Mutating a nanobody against the molybdenum transport protein ModE

The surface of ModE covered by this nanobody was made mostly of beta strands and their neighboring loops, with small polar, hydrophobic and charged residues side by side. The target came from Enterobacterales, and the sequence may represent just one domain. All structures and binding effects here were computed, and none was tested experimentally.

Target sequence: MQQHVDVLLADGKTRLKVALTAQSGERLGLEEGKEVLILLKAPWVGITQDATIARAADNQLSGTISHIERSAEQCEVLMALPDGQTLCATIPAADAATLKEGDDVIAWFNADSVIIATLC

Starting nanobody (124 residues): AVQLQASGGGFVQPGGSLRLSCAASGFTFSDYRMGWFRQAPGKEREFVSYIFRKFPATYYEDSVKGRFTISRDNSKNTVYLQMNSLRAEDTATYYCAAQNSKKPLLNPGDFDYWGQGTQVTVSS

Modelled complex:
Amino acid sequence: MQQHVDVLLADGKTRLKVALTAQSGERLGLEEGKEVLILLKAPWVGITQDATIARAADNQLSGTISHIERSAEQCEVLMALPDGQTLCATIPAADAATLKEGDDVIAWFNADSVIIATLC
Amino acid sequence: AVQLQASGGGFVQPGGSLRLSCAASGFTFSDYRMGWFRQAPGKEREFVSYIFRKFPATYYEDSVKGRFTISRDNSKNTVYLQMNSLRAEDTATYYCAAQNSKKPLLNPGDFDYWGQGTQVTVSS
């Protein structure tokens, strides 16, 4: 049975929903206030400018495209966040056709796509 | 000439509400992300709220989240700050600011244009 936990990002303003089992939470020593690392696999992150698409996911992060690396079938999109961090998404080239550096975008991903780690 | 004209400040009792407006001219408003900052006497200017250009994605300082709402109307070249449940700690000069950079950073130095400010005073 998966449960959701809220993780507050270092900016103090952004909360992510993370799905994990109670057993995984105990093995990681998770408790309120514990510092953790959040990892996202680039192919599991969607990029959109349509807020209705983004609202369907568990998590949304808003930012601005800082770099796009294009290939024939896929594009790697780097997105600058207000906290100064960079998020990477790998999306089909067709989905990136109208995107450019400097565009505001929403990254969306589900709670079960988030990897949580501890800094023991 | 670029101008950001902030208005709507005033005196209000704790628990009260105010709506700030910031009218922009001299640049293409829809190309800019907008922010509100505040500064109390003897303190550094601090971030309050921020809104993106193309969609209603917003950010808030934790102490105002749930009480303040930023919005924008690109047809009127105006950004707003609806302030509810005001507290004495909210007393400050409120400044609007505009940003058109590749990165949506929230430090005062990352903003291109600033308004003159409008005073908000919350006291019993």
């Amino acid at each position: 049975m998966q449960q959701h936990v809220d993780v507050l990002l270092a900016d103090g303003k952004t909360r992510l929903k993370v799905a994990l089992t109670a057993q995984s939470g105990e093995r990681l020593g998770l408790e309120e206030g514990k510092e953790v690392l959040i990892l996202l696999k680039a192919p599991w992150v969607g990029i959109t400018q349509d807020a209705t698409i983004a609202r369907a996911a568990d998590n949304q992060l808003s930012g601005t495209i800082s770099h796009i690396e294009r290939s024939a079938e896929q594009c790697e999109v780097l997105m600058a966040l207000p906290d100064g961090q960079t998020l990477c998404a790998t999306i089909p080239a067709a989905d990136a056709a109208t995107l450019k550096e400097g565009d505001d975008v929403i990254a969306w991903f589900n709670a079960d796509s988030v990897i949580i780690a501890t800094l023991c | 000439a670029v101008q950001l004209q902030a208005s709507g400040g005033g005196f209000v009792q704790p628990g009260g509400s105010l709506r700030l407006s910031c009218a922009a001219s001299g640049f293409t408003f829809s190309d800019y992300r907008m922010g509100w900052f505040r500064q109390a006497p003897g303190k550094e200017r601090e971030f309050v709220s921020y809104i993106f250009r193309k969609f209603p994605a917003t950010y808030y300082e934790d102490s105002v989240k749930g009480r303040f709402t930023i919005s924008r109307d690109n047809s009127k070249n105006t950004v707003y700050l609806q302030m509810n449940s005001l507290r004495a700690e909210d007393t400050a000069t409120y400044y609007c600011a505009a940003q058109n950079s590749k990165k949506p950073l929230l430090n005062p130095g990352d903003f291109d244009y600033w308004g003159q400010g409008t005073q908000v005073t919350v006291s019993s």

Numbering runs sequentially along each chain rather than following an antibody scheme. Each variant carried one mutation and was compared with the best design up to that point, called the reference.

Introduced into the starting binder, K103->Y in CDR3 was a predicted improvement for binding. The lysine had rested against target A80, whereas tyrosine reached both A80 and S66, probably because a broad ring covers small side chains better. Binder K102 also gained hydrogen bonds to target T64 and the S66 backbone, while binder R33 lost its bond to T64. This variant became the reference.

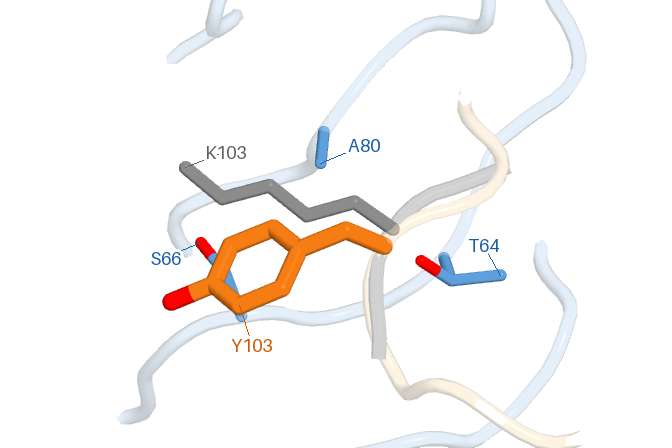
K103->Y is shown with the old side chain in gray, the new one in orange, and target T64, S66 and A80 in blue. Each close-up shows one of several predicted models, with close polar atoms joined by dashes; some don't hold up in repeat predictions, and the text doesn't count them.

The F55->I variant, in CDR2, was predicted to leave the binder better able to bind ModE. Isoleucine kept the phenylalanine's contacts with target D104, V105 and I106 and added Q49, while binder P56 settled against target A51. A compact, branched side chain may have let the loop fit more closely along the strand. The reference now carried Y103 and I55.

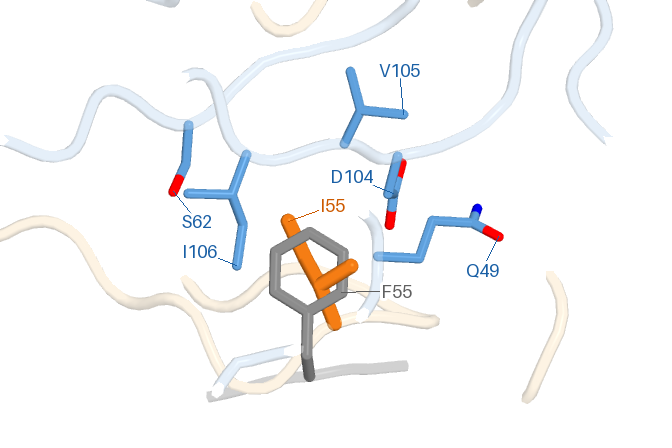
F55->I is shown beside target Q49, S62, D104, V105 and I106.

Following K102->A in CDR3, the modeled complex showed greatly impaired binding. The lysine had formed a salt bridge with target E101 and, through its backbone, a hydrogen bond to target T64. Alanine only grazed T64. Losing the charge pair probably also loosened the backbone contact.

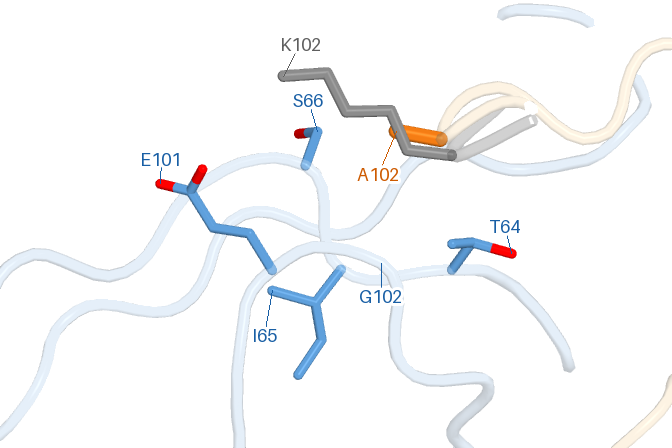
K102->A is shown with target T64, I65, S66, E101 and G102.

Put simply, K102->Y was expected to make the binder stick much less tightly. The variant could not be placed reliably on the target, so its contacts were unknown. Presumably a neutral ring could not replace the lysine's pairing with target E101.

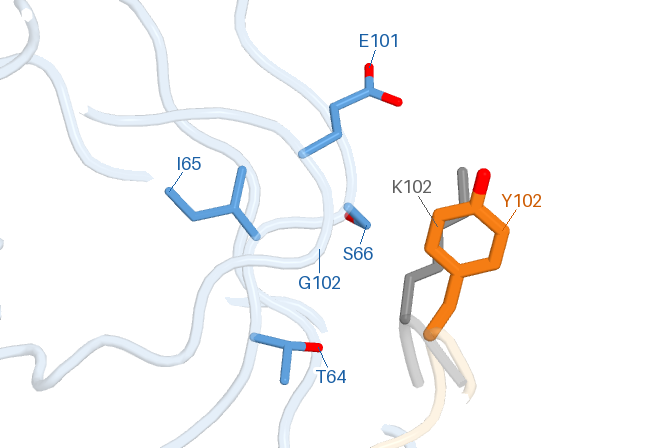
K102->Y is overlaid on the reference pose near target T64, S66 and E101.

What R53->S in CDR2 did, basically, was sharply reduce predicted binding. Arginine had lain against target D104, formed a salt bridge with it and hydrogen-bonded to the target G102 backbone. Serine kept the backbone hydrogen bond to D104 and added another, but lost the rest, suggesting that it was too short. Contacts of binder F47 with target K13 and binder P104 with target L81 also disappeared.

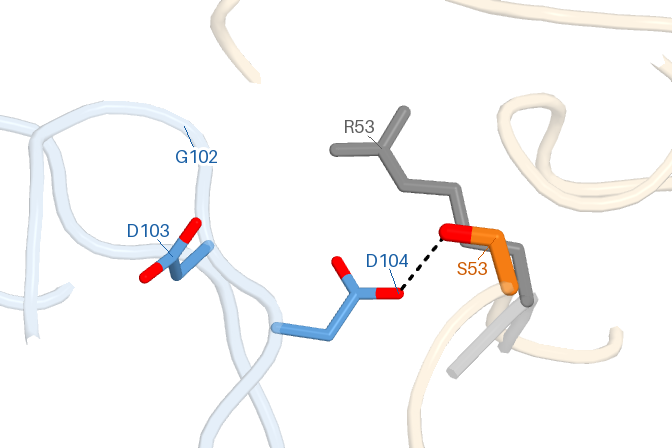
R53->S is shown beside target G102, D103 and D104.

Introduced into the reference, I55->H was a large setback for computed binding. Isoleucine had nestled against target Q49, D104, V105 and I106, but histidine gave no dependable arrangement to compare. Its polar ring may have been a poor match for this partly hydrophobic patch.

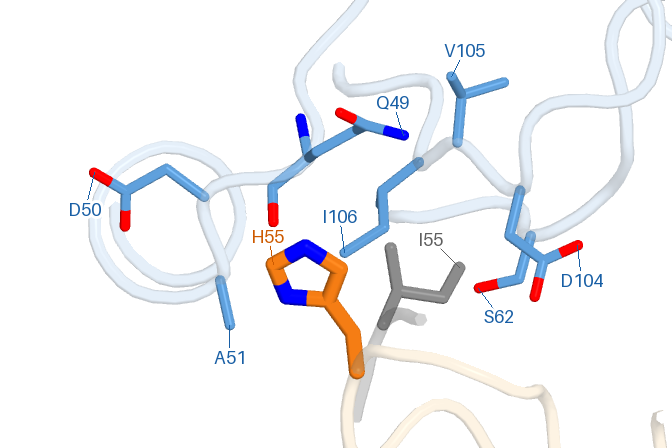
I55->H is overlaid on the reference pose near target Q49, D104, V105 and I106.

The I55->L variant was predicted to leave the binder less able to bind. Leucine touched the same target residues as isoleucine, but the backbone of binder K54 lost its hydrogen bond to target D104. The two side chains are isomers, so moving the branch point may have nudged the neighboring backbone.

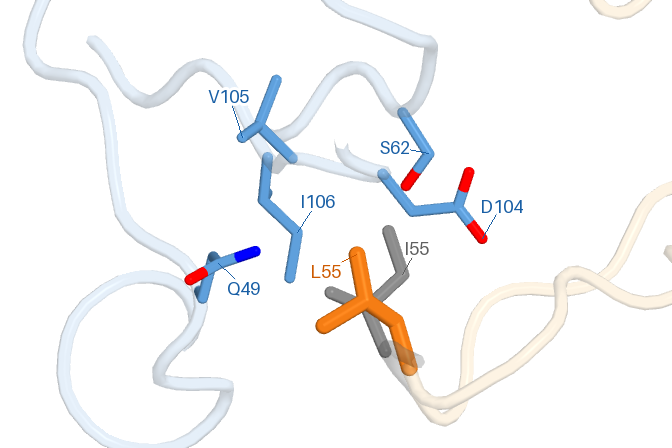
I55->L is shown with target Q49, S62, D104, V105 and I106.

Following K102->Q, the complex showed impaired binding in the prediction. Glutamine brushed target T64, I65, S66, E101 and G102, without the lysine's salt bridge or backbone hydrogen bond, and binder K54 lost its bond to target D104. A long polar side chain seemed to cost less than alanine or tyrosine, yet did not make up for the charge.

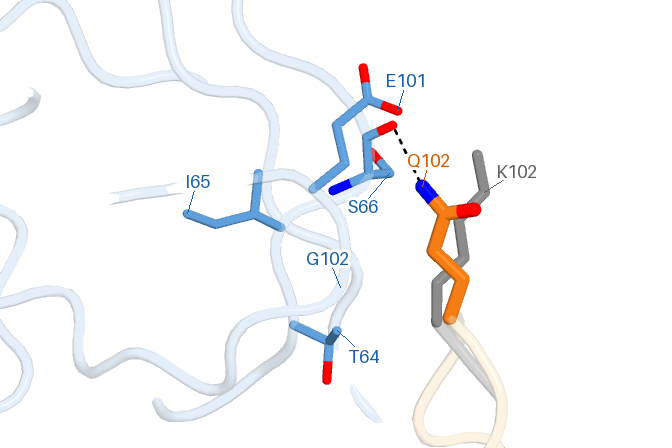
K102->Q is shown beside target T64, I65, S66, E101 and G102.

Put simply, R33->E in CDR1 made the modeled binder stick far less tightly. Arginine had formed a salt bridge with target D104. The variant's position was too uncertain to read contacts from, but reversing the charge would plausibly turn that attraction into repulsion.

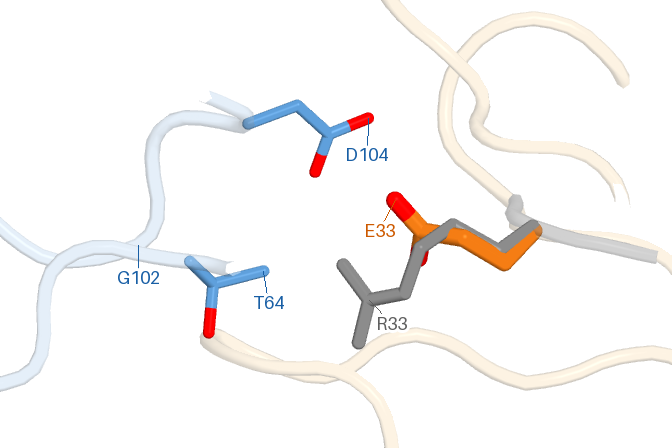
R33->E is laid onto the reference pose beside target T64, G102 and D104.

What R53->Q did was greatly reduce expected binding. No trustworthy model of the bound variant emerged. Glutamine can make hydrogen bonds, but it is neutral and shorter than arginine, and either difference could have mattered beside the acidic target D104.

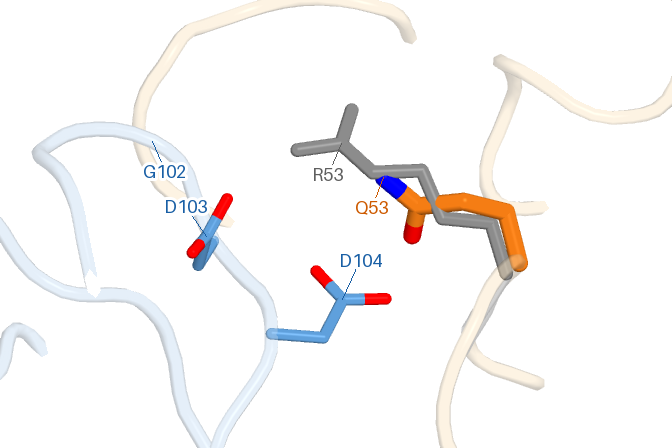
R53->Q is overlaid on the reference pose near target G102, D103 and D104.

Introduced into CDR2, P56->D was a major predicted setback. Aspartate kept the proline's contact with target A51 and even added a salt bridge to target R55. However, binder K54 lost its hydrogen bond to target D104, binder K102 its salt bridge to target E101, and binder Y103 its contact with target S66. Proline restricts the backbone, so replacing it may have shifted how the whole binder sat, at a cost the new charge pair did not cover.

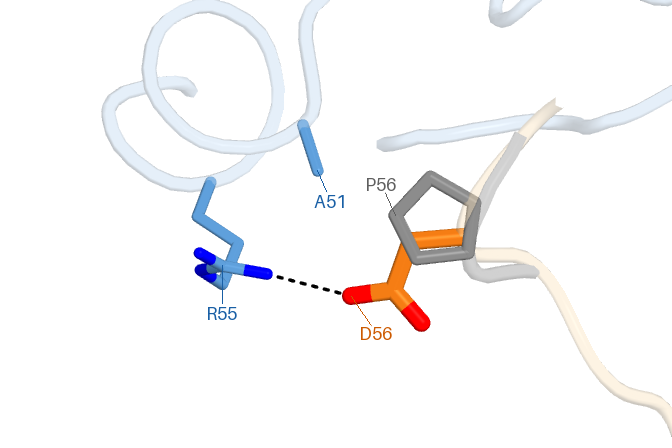
P56->D is shown with target A51 and R55.

The K54->R variant, in CDR2, was predicted to leave the binder about as able to bind as before. Both residues hydrogen-bonded to target D104 through the backbone, which probably explained why exchanging the basic side chains mattered little. The reference kept K54.

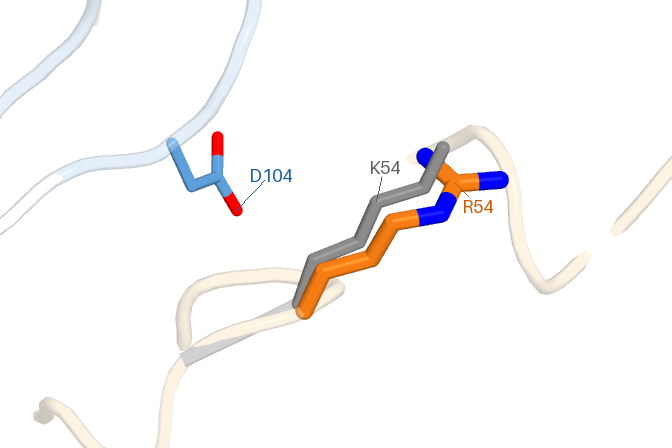
K54->R is shown next to target D104.

Following F52->A in CDR2, the complex showed severely impaired computed binding. The phenylalanine had lain across target S62, G63 and D104, and the alanine variant had no well-defined placement. Glycine leaves a strand's backbone exposed for a flat ring to cover, and a methyl group was probably too small for that job.

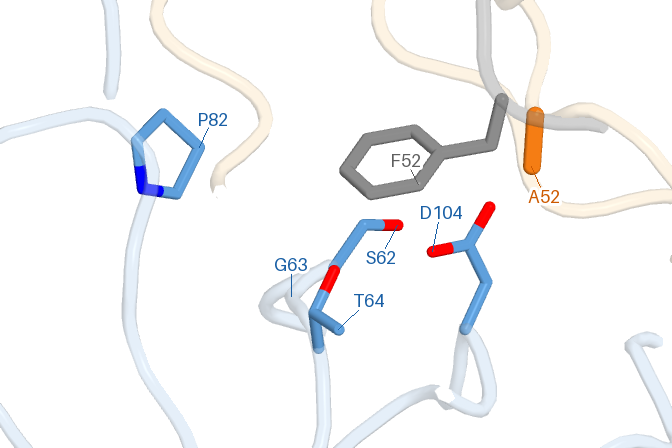
F52->A is shown with target S62, G63, T64, P82 and D104.

In plain terms, R53->P was expected to make the binder stick much less tightly. Its bound geometry was unresolved. Proline lacks both the arginine's charge and a backbone NH, and it constrains the loop, so it could have disrupted side-chain and backbone contacts with target D104 alike.

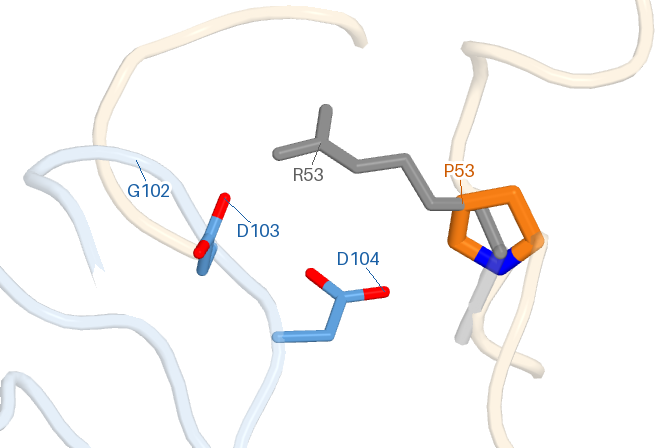
R53->P is laid onto the reference pose beside target G102, D103 and D104.

What P104->L in CDR3 did, basically, was cut predicted binding steeply. The proline had fitted against target G63, T64, A80, L81 and P82, while the leucine's contacts could not be established. Since both are nonpolar, the proline's compact shape or backbone rigidity was probably what counted.

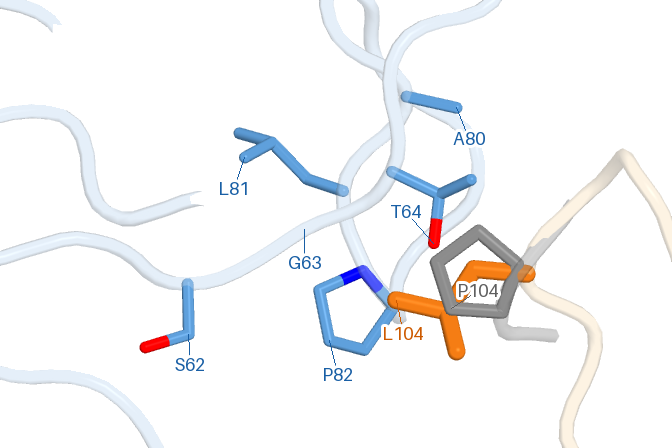
P104->L is shown with target G63, T64, A80, L81 and P82.

Introduced into the reference, I55->V was a setback for modeled binding. Valine still met target Q49, D104, V105 and I106, and binder framework residue K65 gained packing against target K13. The contacts did not explain the decline, though valine, one carbon smaller, may have filled the space less fully.

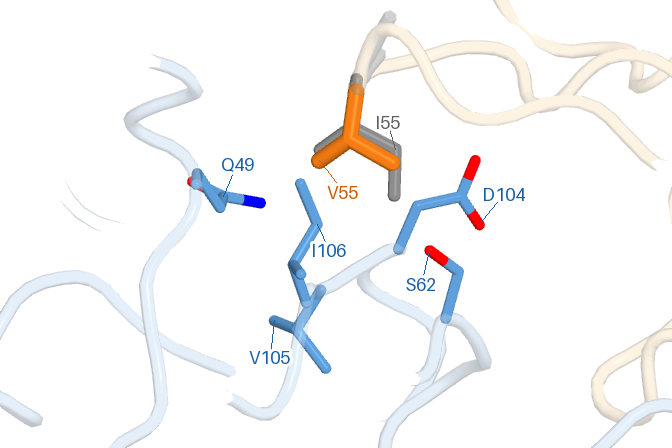
I55->V is shown beside target Q49, S62, D104, V105 and I106.

The R33->Y variant was predicted to leave the binder far less able to bind. It yielded no reliable picture of the complex, but tyrosine cannot reproduce the arginine's salt bridge with target D104. Together with the glutamate result, this suggested that losing the positive side chain was costly even without charge reversal.

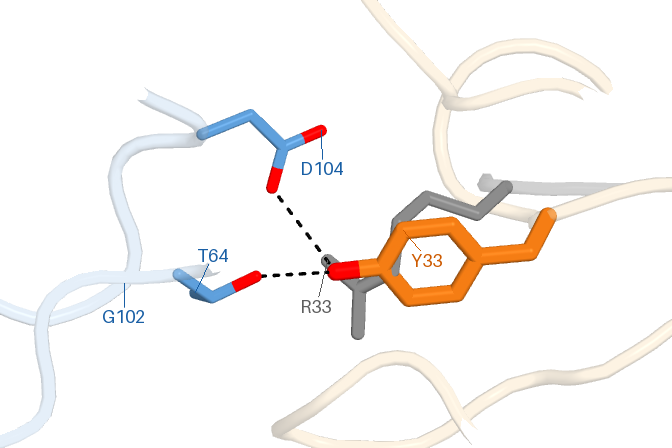
R33->Y is shown with target T64, G102 and D104.

Following R53->K, the complex showed improved predicted binding. Lysine kept the backbone hydrogen bond and packing with target D104, but gave up the salt bridge and the bond to the target G102 backbone. Binder K54 also came to rest against D104. The contacts only partly explained the gain; perhaps a slimmer side chain let the loop settle while keeping a positive charge nearby. This mutation was kept.

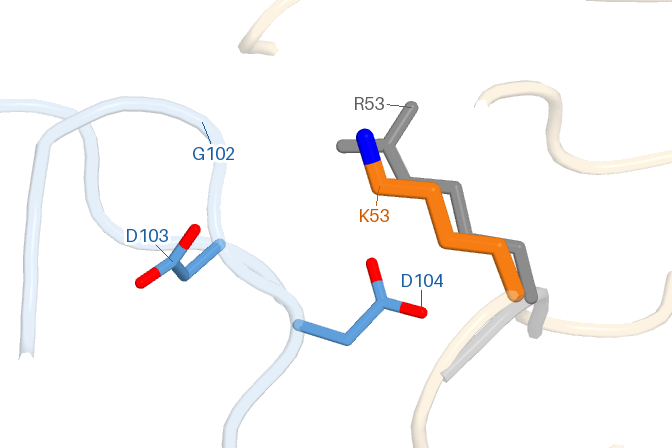
R53->K is shown beside target G102, D103 and D104.

The best design overall combined K103->Y, F55->I and R53->K. It was predicted to bind far better than the start, with moderate confidence in its modeled interface.

Final sequence: AVQLQASGGGFVQPGGSLRLSCAASGFTFSDYRMGWFRQAPGKEREFVSYIFKKIPATYYEDSVKGRFTISRDNSKNTVYLQMNSLRAEDTATYYCAAQNSKYPLLNPGDFDYWGQGTQVTVSS

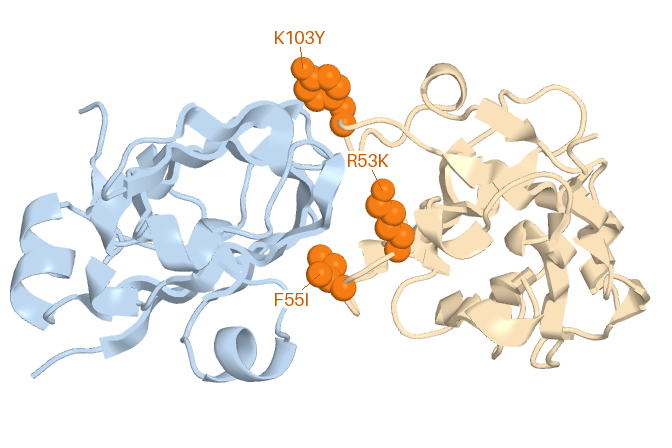
The whole final complex is shown with the target in pale blue, the binder in pale orange, and the side chains changed from the start as orange spheres.

Taken together, the predictions favored positive side chains facing the target's acidic residues: binder R33 paired with target D104, binder K102 paired with target E101, and a long basic residue at binder position 53, preferably lysine. Binder position 54 hydrogen-bonded through its backbone and accepted either lysine or arginine.

Around those charges, they favored closely fitting shapes. That meant aromatic rings at binder 52, over target S62 and G63, and at binder 103, over target S66 and A80. It also meant isoleucine at binder 55, against target V105 and I106, and prolines at binder 56 and 104. Binder Y59, K65 and L106 contacted the target too, but were never varied. The changes to avoid, by these predictions, were removing the positive charge at binder 33, 53 or 102, shrinking F52, replacing either proline, and putting histidine or even a similar aliphatic residue in place of I55.